Antibody Fv substitutions against a bacterial response regulator

The target was a bacterial response regulator with a CheY-like receiver domain and a winged-helix DNA-binding domain.

Target sequence, possibly a single domain: MRTALIIEDNDNNLELIRFILQQAGYRVRFAMTGEEGVQQALTIPPDFIVLDIQLPDINGLEVLKRIRAHPVGKTVPIIAMTSYAMSGDRERLLEAGCTSYIEKPIDPMTVIAQIQAVIGKETS

Starting Fv, numbered sequentially along VH and VL: VH: QVQLVQSGAEVKKPGASVKVSCKASGYTFPNYAINWVRQATGQGLEWMGWMLLKHGVAGYAQKFQGRVTMTRNTSISTAYMELSSLRSEDTAVYYCARIEYNDSDDSHNRMDVWGQGTTVTVSS VL: QSVLTQPPSVSAAPGQKVTISCSGSSSNIGSTNVYWYQQLPGTAPKLLIYSNNKRPSGIPDRFSGSKSGTSATLGITGLQTGDEADYYCGTLNLSDSSYWVFGGGTKLTVL

The two are predicted to dock like this:
């Protein structure tokens, strides 16, 4: 069973993403701040990360950079959730180390397919 | 103790709408989700959609998109499913079932408690 | 046609064992957890097996579940006349969208 770490401070978004990932059979952990997210990602590495770029303490680009700076966090898939519409913003996410991104608002019926396109399907 | 009690049987004409209620007791209603599932006479189970009760987000089966609306009133622990533009093919028993997803282990997305069912008959 | 295929019926004598198969694809059984539901005549479905092989409290251990590749199996040993029911597998289907599916159901007759 694969484990996701969700880094998201908004209660509505967190509950939705947790429910959707749990429907698909993932074990889910979460962090409501960027600093907590970095600590969890590096201390108990998940199989993938879903990261909201807008966080209350540090921005998600900094979260990406900190995770990728350590050998433990070098290769973990990180899927960014972003409201950034500009192509330069998307390029900055990829340069900072995200594996892929999903534009907000999230579609509850398609978001798992978007995630699995990045991490692959797995039998549970 | 944990229970879902649905509204009574309905007889409707084609083109009308029906709204089925599902009242929960014995647990913290907003911490769960609700599935709606129907069963025509002598047929199998057919999924209609889910609702995440805390925030009111729903996901609908494509077959019912545009005809089904799921709502809830958390102050009275009640979920609702409304199906519009009824046809004779909509004659079925309609069930609500709660979904447990907040468990910290791998027992996610189980429909552990079902309502008793609501028979809806569509005839002219 | 159902995305999940079950035999329409199975039968066995009291005390015997039966298995009920559920065949799917890499988009459902191959990717997500399998659930089994029992529906006694005239009643709502009841959860028998969740997460492929787990039993909720109150379900006796003569009910078992397993999954291999794109197929799942419900096993029932020590058959009783009270086991006569319809049995449904269910799982999440993951294609370009995610949606719940049930098998067509299997009627178990205890002779």
């Amino acid at each position: 069973m694969r484990t996701a770490l969700i880094i998201e401070d908004n209660d509505n978004n967190l509950e939705l993403i947790r429910f959707i990932l749990q429907q698909a059979g993932y074990r889910v952990r979460f962090a409501m701040t960027g600093e907590e997210g970095v600590q969890q990602a590096l201390t108990i590495p998940p199989d993938f990360i879903v990261l909201d770029i807008q966080l209350p303490d540090i921005n998600g680009l900094e979260v990406l950079k900190r995770i990728r700076a350590h050998p433990v966090g070098k290769t973990v898939p990180i899927i960014a959730m972003t409201s950034y519409a500009m192509s330069g913003d998307r390029e900055r996410l990829l340069e900072a180390g995200c594996t892929s991104y999903i534009e907000k608002p999230i579609d509850p019926m398609t978001v798992i397919a978007q995630i699995q396109a990045v991490i692959g399907k797995e039998t549970s | 103790q944990v229970q879902l009690v649905q509204s009574g049987a309905e007889v409707k004409k084609p083109g009308a709408s029906v709204k089925v209620s599902c009242k929960a007791s014995g647990y913290t209603f907003p911490n769960y989700a609700i599935n709606w599932v129907r069963q025509a006479t002598g047929q199998g189970l057919e999924w209609m959609g889910w609702m995440l009760l805390k925030h009111g987000v729903a996901g609908y089966a494509q077959k019912f998109q545009g005809r089904v609306t799921m709502t809830r009133n958390t102050s009275i622990s009640t979920a609702y499913m409304e199906l519009s533009s009824l046809r004779s093919e909509d004659t079925a028993v309609y069930y609500c079932a709660r979904i447990e997803y907040n468990d910290s282990d791998d027992s996610h997305n189980r429909m552990d408690v079902w309502g008793q069912g609501t028979t809806v008959t569509v005839s002219s | 046609q159902s995305v999940l295929t079950q035999p329409p019926s199975v039968s066995a004598a009291p005390g015997q064992k039966v298995t009920i198969s559920c065949s799917g694809s890499s988009s459902n059984i191959g990717s997500t957890n399998v659930y089994w539901y029992q529906q006694l005549p005239g009643t709502a479905p009841k959860l028998l097996i969740y997460s492929n092989n787990k039993r909720p409290s109150g379900i006796p251990d003569r009910f078992s579940g397993s999954k291999s590749g794109t197929s799942a199996t419900l096993g029932i040993t020590g058959l009783q006349t009270g086991d006569e029911a319809d049995y449904y597998c269910g799982t999440l289907n993951l294609s370009d969208s995610s949606y719940w599916v049930f098998g067509g159901g299997t009627k178990l007759t205890v002779l």

All structures and binding changes described here were predicted by computation, not measured.

1. The first round combined VH His55→Ser and VH Asp103→Lys. The CDR-H2 histidine had hydrogen-bonded to target Asp11 and Asn12 and touched Glu15; the CDR-H3 aspartate had no stable contact. Predicted affinity increased, and both substitutions were kept. The serine touched only target Asn12, the lysine stayed free, and VH Asn109 reached target Phe19. These contacts did not clearly explain the gain.

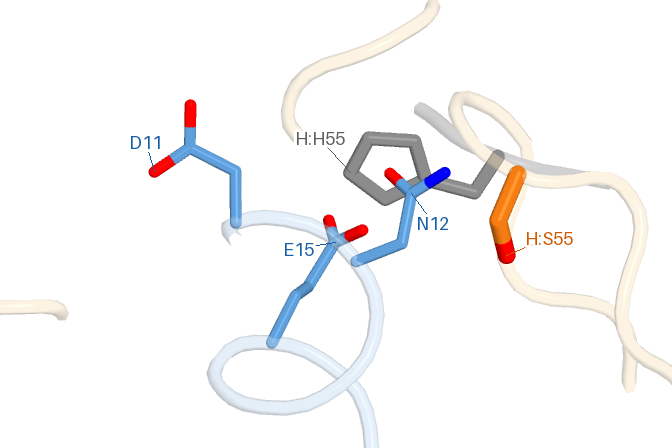
VH His55→Ser (old side chain gray, new orange) with target Asp11, Asn12 and Glu15 (blue). The close-ups each come from a single predicted structure, whose polar contacts are dashed; the description keeps to bonds found in a majority of the models.

2. VH Trp50→Glu, VH Tyr101→Met and VL Ser97→Trp came next. The original tryptophan had rested against target Phe19 and Pro108, the tyrosine had touched Phe19 and hydrogen-bonded to Glu15, and the serine had grazed Met109 and Thr110. Computed binding went down sharply. No reliable complex emerged; stripping aromatic rings from around target Phe19 was a plausible cause, though no substitution was tested alone.

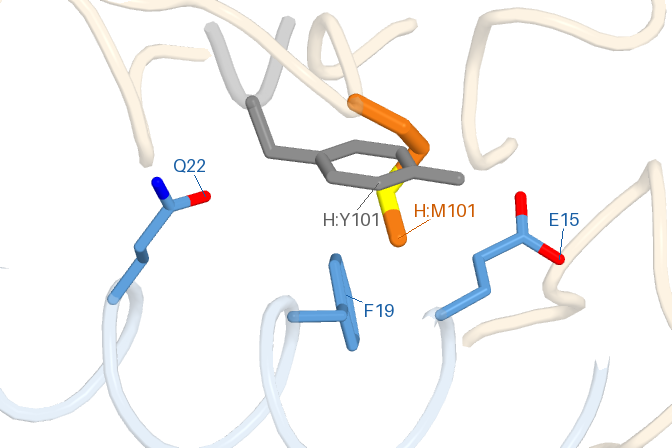
VH Tyr101→Met, overlaid on the earlier pose, with target Glu15, Phe19 and Gln22.

3. VL Leu92→Phe changed a CDR-L3 residue lying against target Gln23 and Ala24. The variant was about level with the best design so far and was not kept. The ring met the same residues, and VL Leu94 gained contact with target Ala24. Leucine apparently covered this patch adequately.

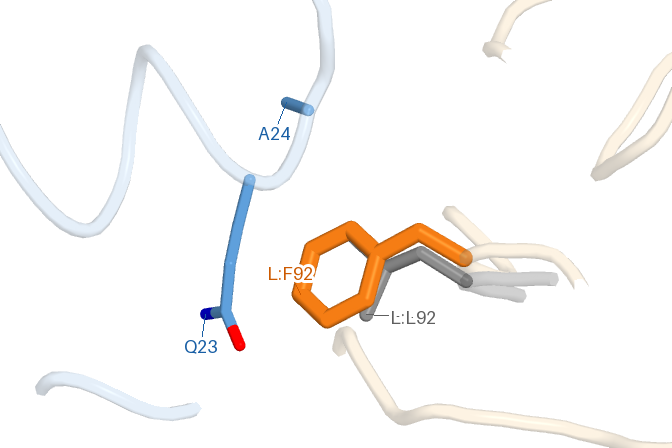
VL Leu92→Phe beside target Gln23 and Ala24.

4. This round tried VH Lys103→Trp, VL Leu94→His and VL Ser97→Met. The lysine had been free, the leucine had touched target Ile112 and bonded through its backbone to Lys121, and the serine had skimmed Met109 and Thr110. Predicted affinity decreased. Tryptophan reached target Arg18 and Phe30, histidine met Ala24 and Ile112, and methionine lay on Met109 and Thr110. However, VL Thr32 and Leu92 lost target Ala24, and polar histidine may have suited that nonpolar patch poorly.

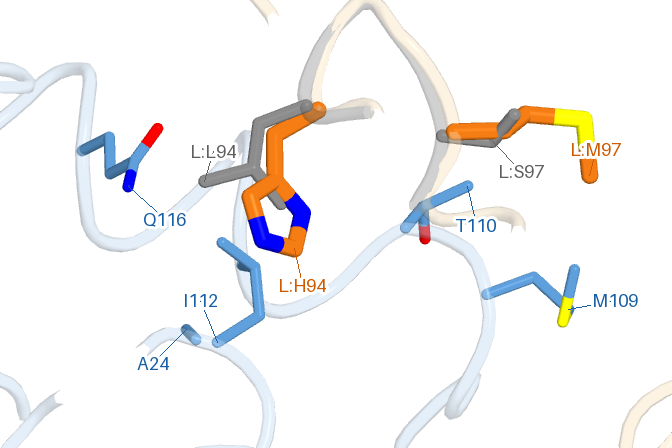
VL Leu94→His and Ser97→Met with target Ala24, Met109, Thr110 and Ile112.

5. VH Ser107→Trp replaced a CDR-H3 serine resting on target Arg27. Computed binding hardly moved, so the serine stayed. The indole merely brushed target Gln22, while VH Asn109 lost its packing against target Phe19. The added bulk seemingly found nowhere to bury itself.

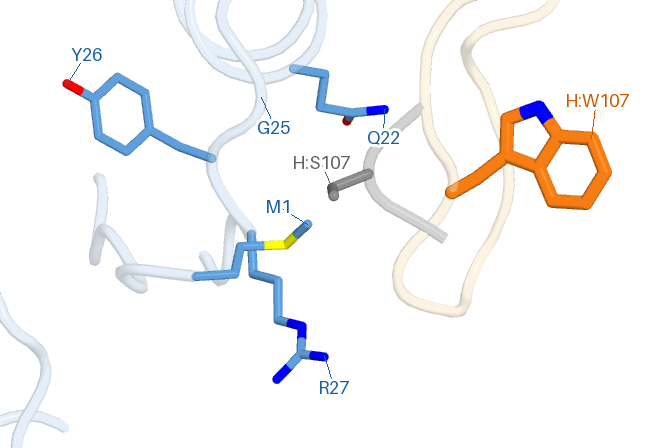
VH Ser107→Trp near target Gln22, Gly25 and Arg27.

6. VH Leu52→Tyr was paired with VL Ser98→Leu. The leucine had sat against target Leu16 and Phe19, and the serine had shared a backbone hydrogen bond with target Met109. The pair was far inferior by the score. The Fv could not be placed with confidence, perhaps because tyrosine crowded the target helix, although the VL change could also have contributed.

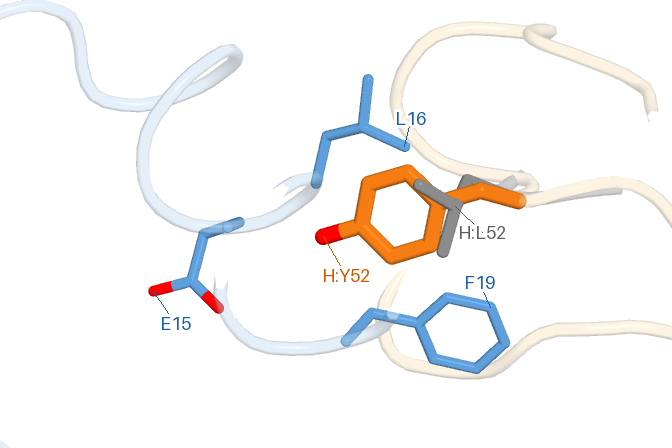
VH Leu52→Tyr with target Glu15, Leu16 and Phe19.

7. VH Ser107→Tyr and VL Ser98→Tyr replaced serines contacting target Arg27 and the Met109 backbone, respectively. Computed binding went down. The VH tyrosine touched target Met1 and Arg27; the VL tyrosine kept the backbone bond, met target Ile20, Met109 and Ile112, and hydrogen-bonded to Gln23. VL Thr32 lost target Ala24, but the otherwise richer contacts left the decline unexplained.

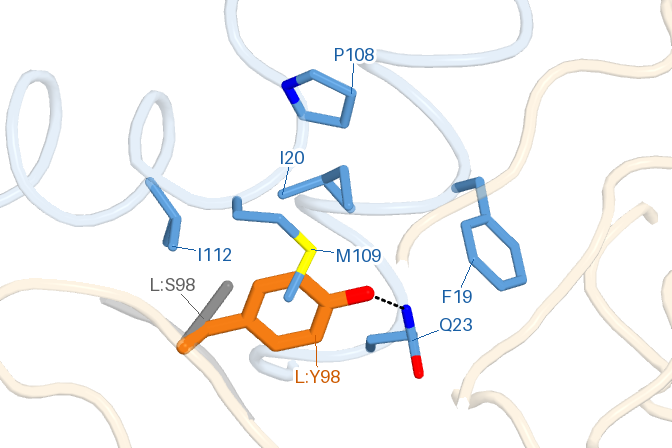
VL Ser98→Tyr among target Ile20, Gln23, Met109 and Ile112.

8. VH Ile99→Val, VH Asp105→Glu and VL Leu94→Ile were made together. The old side chains had, respectively, touched target Phe19, grazed Arg27 and rested on Ile112. The variant was superior by the score and became the best design so far. Valine eased away from target Phe19, glutamate lay along Arg27 and Arg29 with a backbone bond to Val28, and isoleucine covered Ile112, Ala113 and Gln116. VH Asp106 also formed a salt bridge with target Arg27. A longer acid beside the basic strand and a better fit against the helix may both have helped.

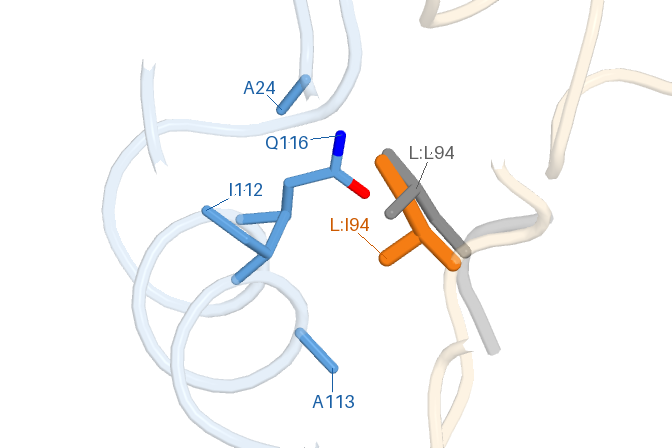
VL Leu94→Ile with target Ala24, Ile112, Ala113 and Gln116.

9. VH Asn109→Phe altered a CDR-H3 residue that had hydrogen-bonded to the target Phe19 backbone and touched Gln22 and Gln23. Predicted affinity increased, and the substitution was carried forward. The ring lay across target Phe19, Gln22 and Gln23. Burying that helical surface probably outweighed losing the asparagine's bond, the VH Glu105 bond to target Val28, and VL Thr32 packing against target Ala24.

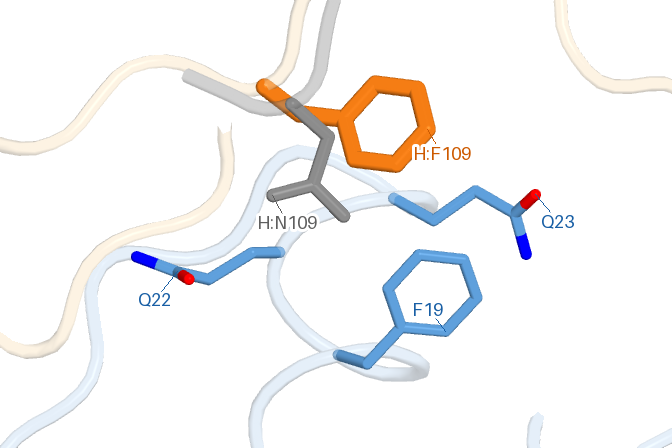
VH Asn109→Phe beside target Phe19, Gln22 and Gln23.

10. In CDR-L1, VL Gly30→Asp added a charge where glycine had skimmed target Glu122 and Thr123. Computed binding was essentially unchanged, and glycine was retained. The aspartate only grazed target Thr123, suggesting that the target's tail offered it no useful partner.

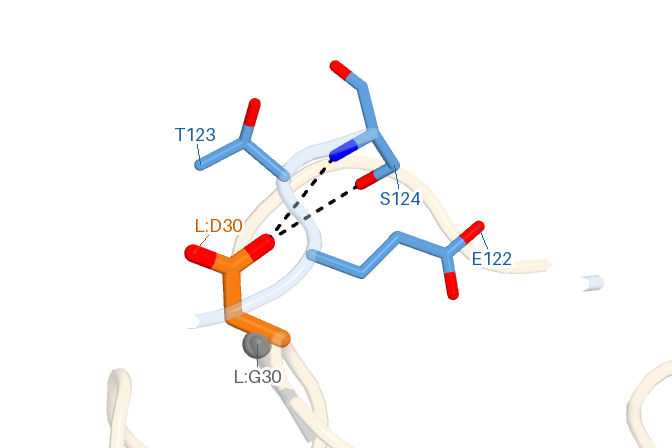
VL Gly30→Asp near target Glu122, Thr123 and Ser124.

11. This round combined VH Leu52→Tyr, VH Gly59→Tyr and VL Ser26→Glu. The leucine had contacted target Glu15, Leu16 and Phe19, while the glycine had brushed Met109 and the serine Lys121. Predicted affinity decreased greatly. As in round 6, no dependable pose was found, which cast suspicion on the shared tyrosine at VH 52 without isolating it.

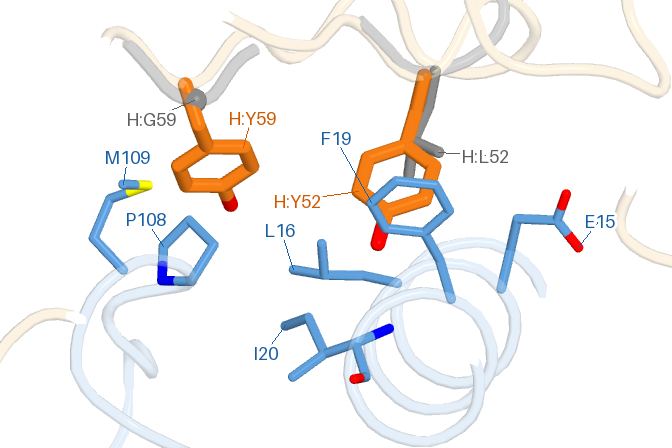
VH Leu52→Tyr and Gly59→Tyr, overlaid on the earlier pose, with target Leu16, Phe19 and Met109.

12. Next came VH Ser55→Leu, VH Asn102→Asp and VH Phe109→Tyr. The serine had grazed target Asn12, the asparagine's backbone had bonded to Gln22, and the phenylalanine had covered Phe19, Gln22 and Gln23. The result was comparable by the score and was set aside. Aspartate and tyrosine preserved their predecessors' contacts, and leucine met target Asn12, Glu15 and Leu16. VH Glu105 lost salt bridges to target Arg27 and Arg29, possibly cancelling the added packing.

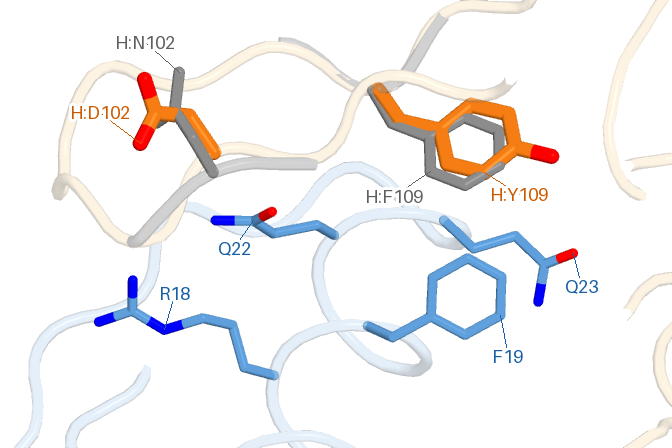
VH Phe109→Tyr and Asn102→Asp with target Arg18, Phe19, Gln22 and Gln23.

13. VH Phe109→Pro and VL Asp96→Arg replaced the ring over target Phe19, Gln22 and Gln23 and an aspartate loosely adjoining Met109, Thr110 and Ala113. Computed binding went down. Arginine stayed peripheral, proline kept the glutamines but lost target Phe19, and VH Glu105 lost its bridge to target Arg29. Despite new backbone bonds from CDR-H3, the missing ring was a likely cost.

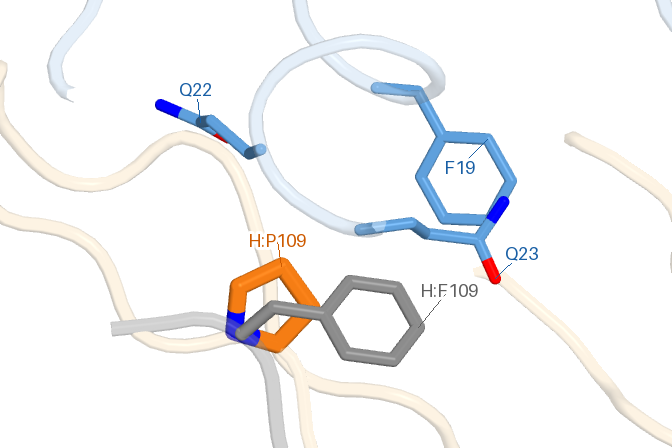
VH Phe109→Pro beside target Phe19, Gln22 and Gln23.

14. VH Asn102→Glu accompanied VL Ser95→Phe and VL Asp96→Thr. The asparagine's backbone had bonded to target Gln22; both VL residues had brushed target Ala113, the aspartate also Met109 and Thr110. Predicted affinity held about steady, and none was kept. Those contacts persisted, and VL Ser97 settled against target Met109. Backbone bonds and glancing contacts presumably depended little on side-chain identity.

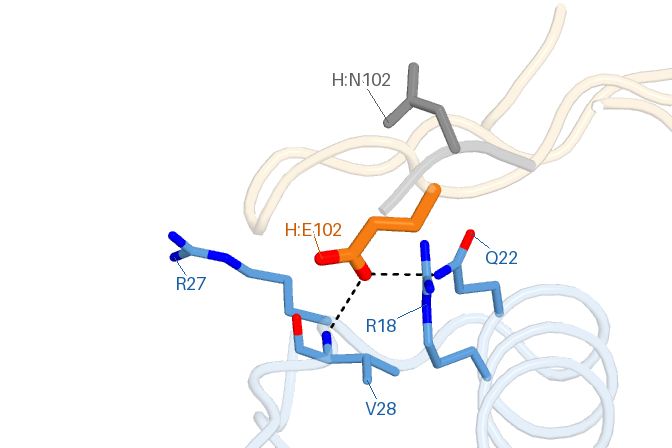
VH Asn102→Glu with target Arg18, Gln22, Arg27 and Val28.

15. VH Asp106→Tyr and VL Ser98→Trp changed an aspartate salt-bridged to target Arg27 and a serine bonded to the target Met109 backbone. By the score, the variant roughly tied with the best design so far, which stood. Tyrosine lay against target Arg27, while tryptophan kept the backbone bond, added one to Pro108, and touched Gln23, Met109 and Ile112. These gains may have been offset as VH 105 and 106 lost their bridges to target Arg27 and VH Trp47 lost target Met109.

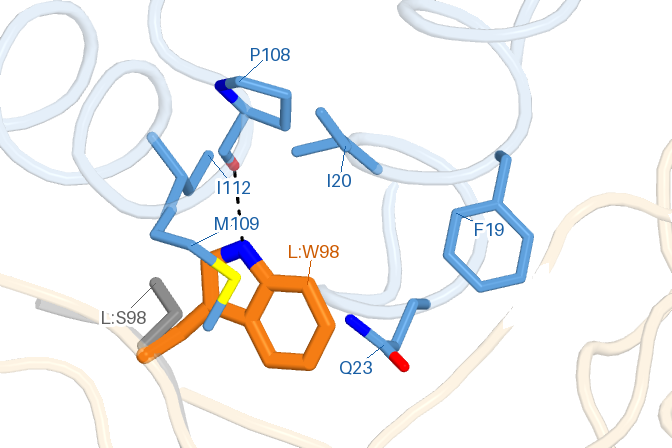
VL Ser98→Trp among target Gln23, Pro108, Met109 and Ile112.

16. VH Leu52→Phe, VL Thr32→Met and VL Trp100→Gln were tried together. The leucine had touched target Glu15, Leu16 and Phe19, the threonine had hydrogen-bonded to the Ala24 backbone, and the tryptophan had both covered and bonded to Gln23. Computed binding went down steeply. Phenylalanine kept leucine's partners, methionine touched target Ala24 without the bond, and glutamine bonded to Gln23 without the packing. The VL losses, crowding at VH 52, or both could have been responsible.

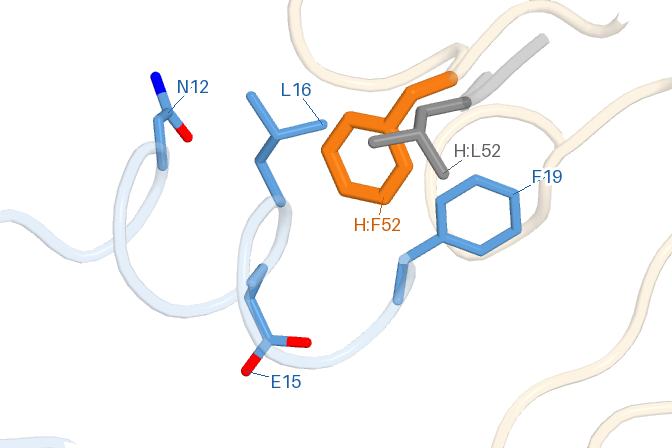
VH Leu52→Phe with target Asn12, Glu15, Leu16 and Phe19.

The overall best came from round 9 and was far superior to the start by the score, with a confidently modelled interface. It carried VH His55→Ser, Ile99→Val, Asp103→Lys, Asp105→Glu and Asn109→Phe, plus VL Leu94→Ile.

Final sequence: VH: QVQLVQSGAEVKKPGASVKVSCKASGYTFPNYAINWVRQATGQGLEWMGWMLLKSGVAGYAQKFQGRVTMTRNTSISTAYMELSSLRSEDTAVYYCARVEYNKSEDSHFRMDVWGQGTTVTVSS VL: QSVLTQPPSVSAAPGQKVTISCSGSSSNIGSTNVYWYQQLPGTAPKLLIYSNNKRPSGIPDRFSGSKSGTSATLGITGLQTGDEADYYCGTLNISDSSYWVFGGGTKLTVL

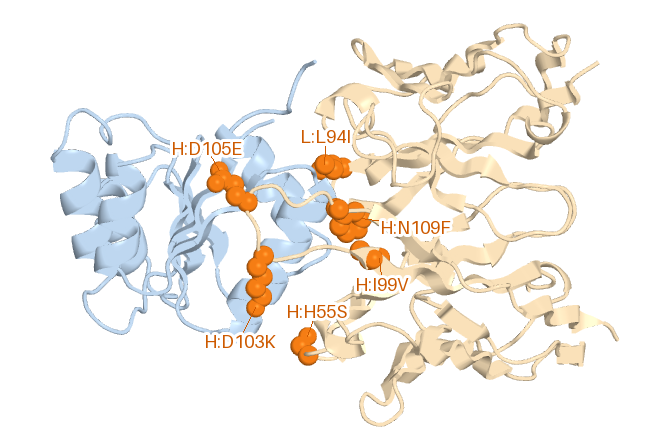
The final complex, with the target pale blue, the binder pale orange and side chains changed from the start as orange spheres.

The predictions favored a nonpolar, largely aromatic surround for the target helix bearing Leu16, Phe19 and Gln23. VH Trp50, Leu52, Tyr101 and Phe109 supplied it together with VL Trp100. The ring at VH 109 was the only gain isolated by a single substitution, and tyrosine appeared tolerable there. With less certainty, they favored acids at VH 105 and 106 facing target Arg27 and Arg29, a branched aliphatic residue at VL 94 against target Ile112, and a hydrophobe at VL 92. Serine sufficed at VL 98, whose backbone bonded to target Met109.

The changes to avoid, each seen only in combinations, were aromatics at VH 52, histidine at VL 94, and removal of the rings around target Phe19 and Gln23. Adding bulk or charge at VH 107 or VL 30, 95 and 96 brought no predicted benefit, and extra contacts alone did not ensure higher predicted affinity.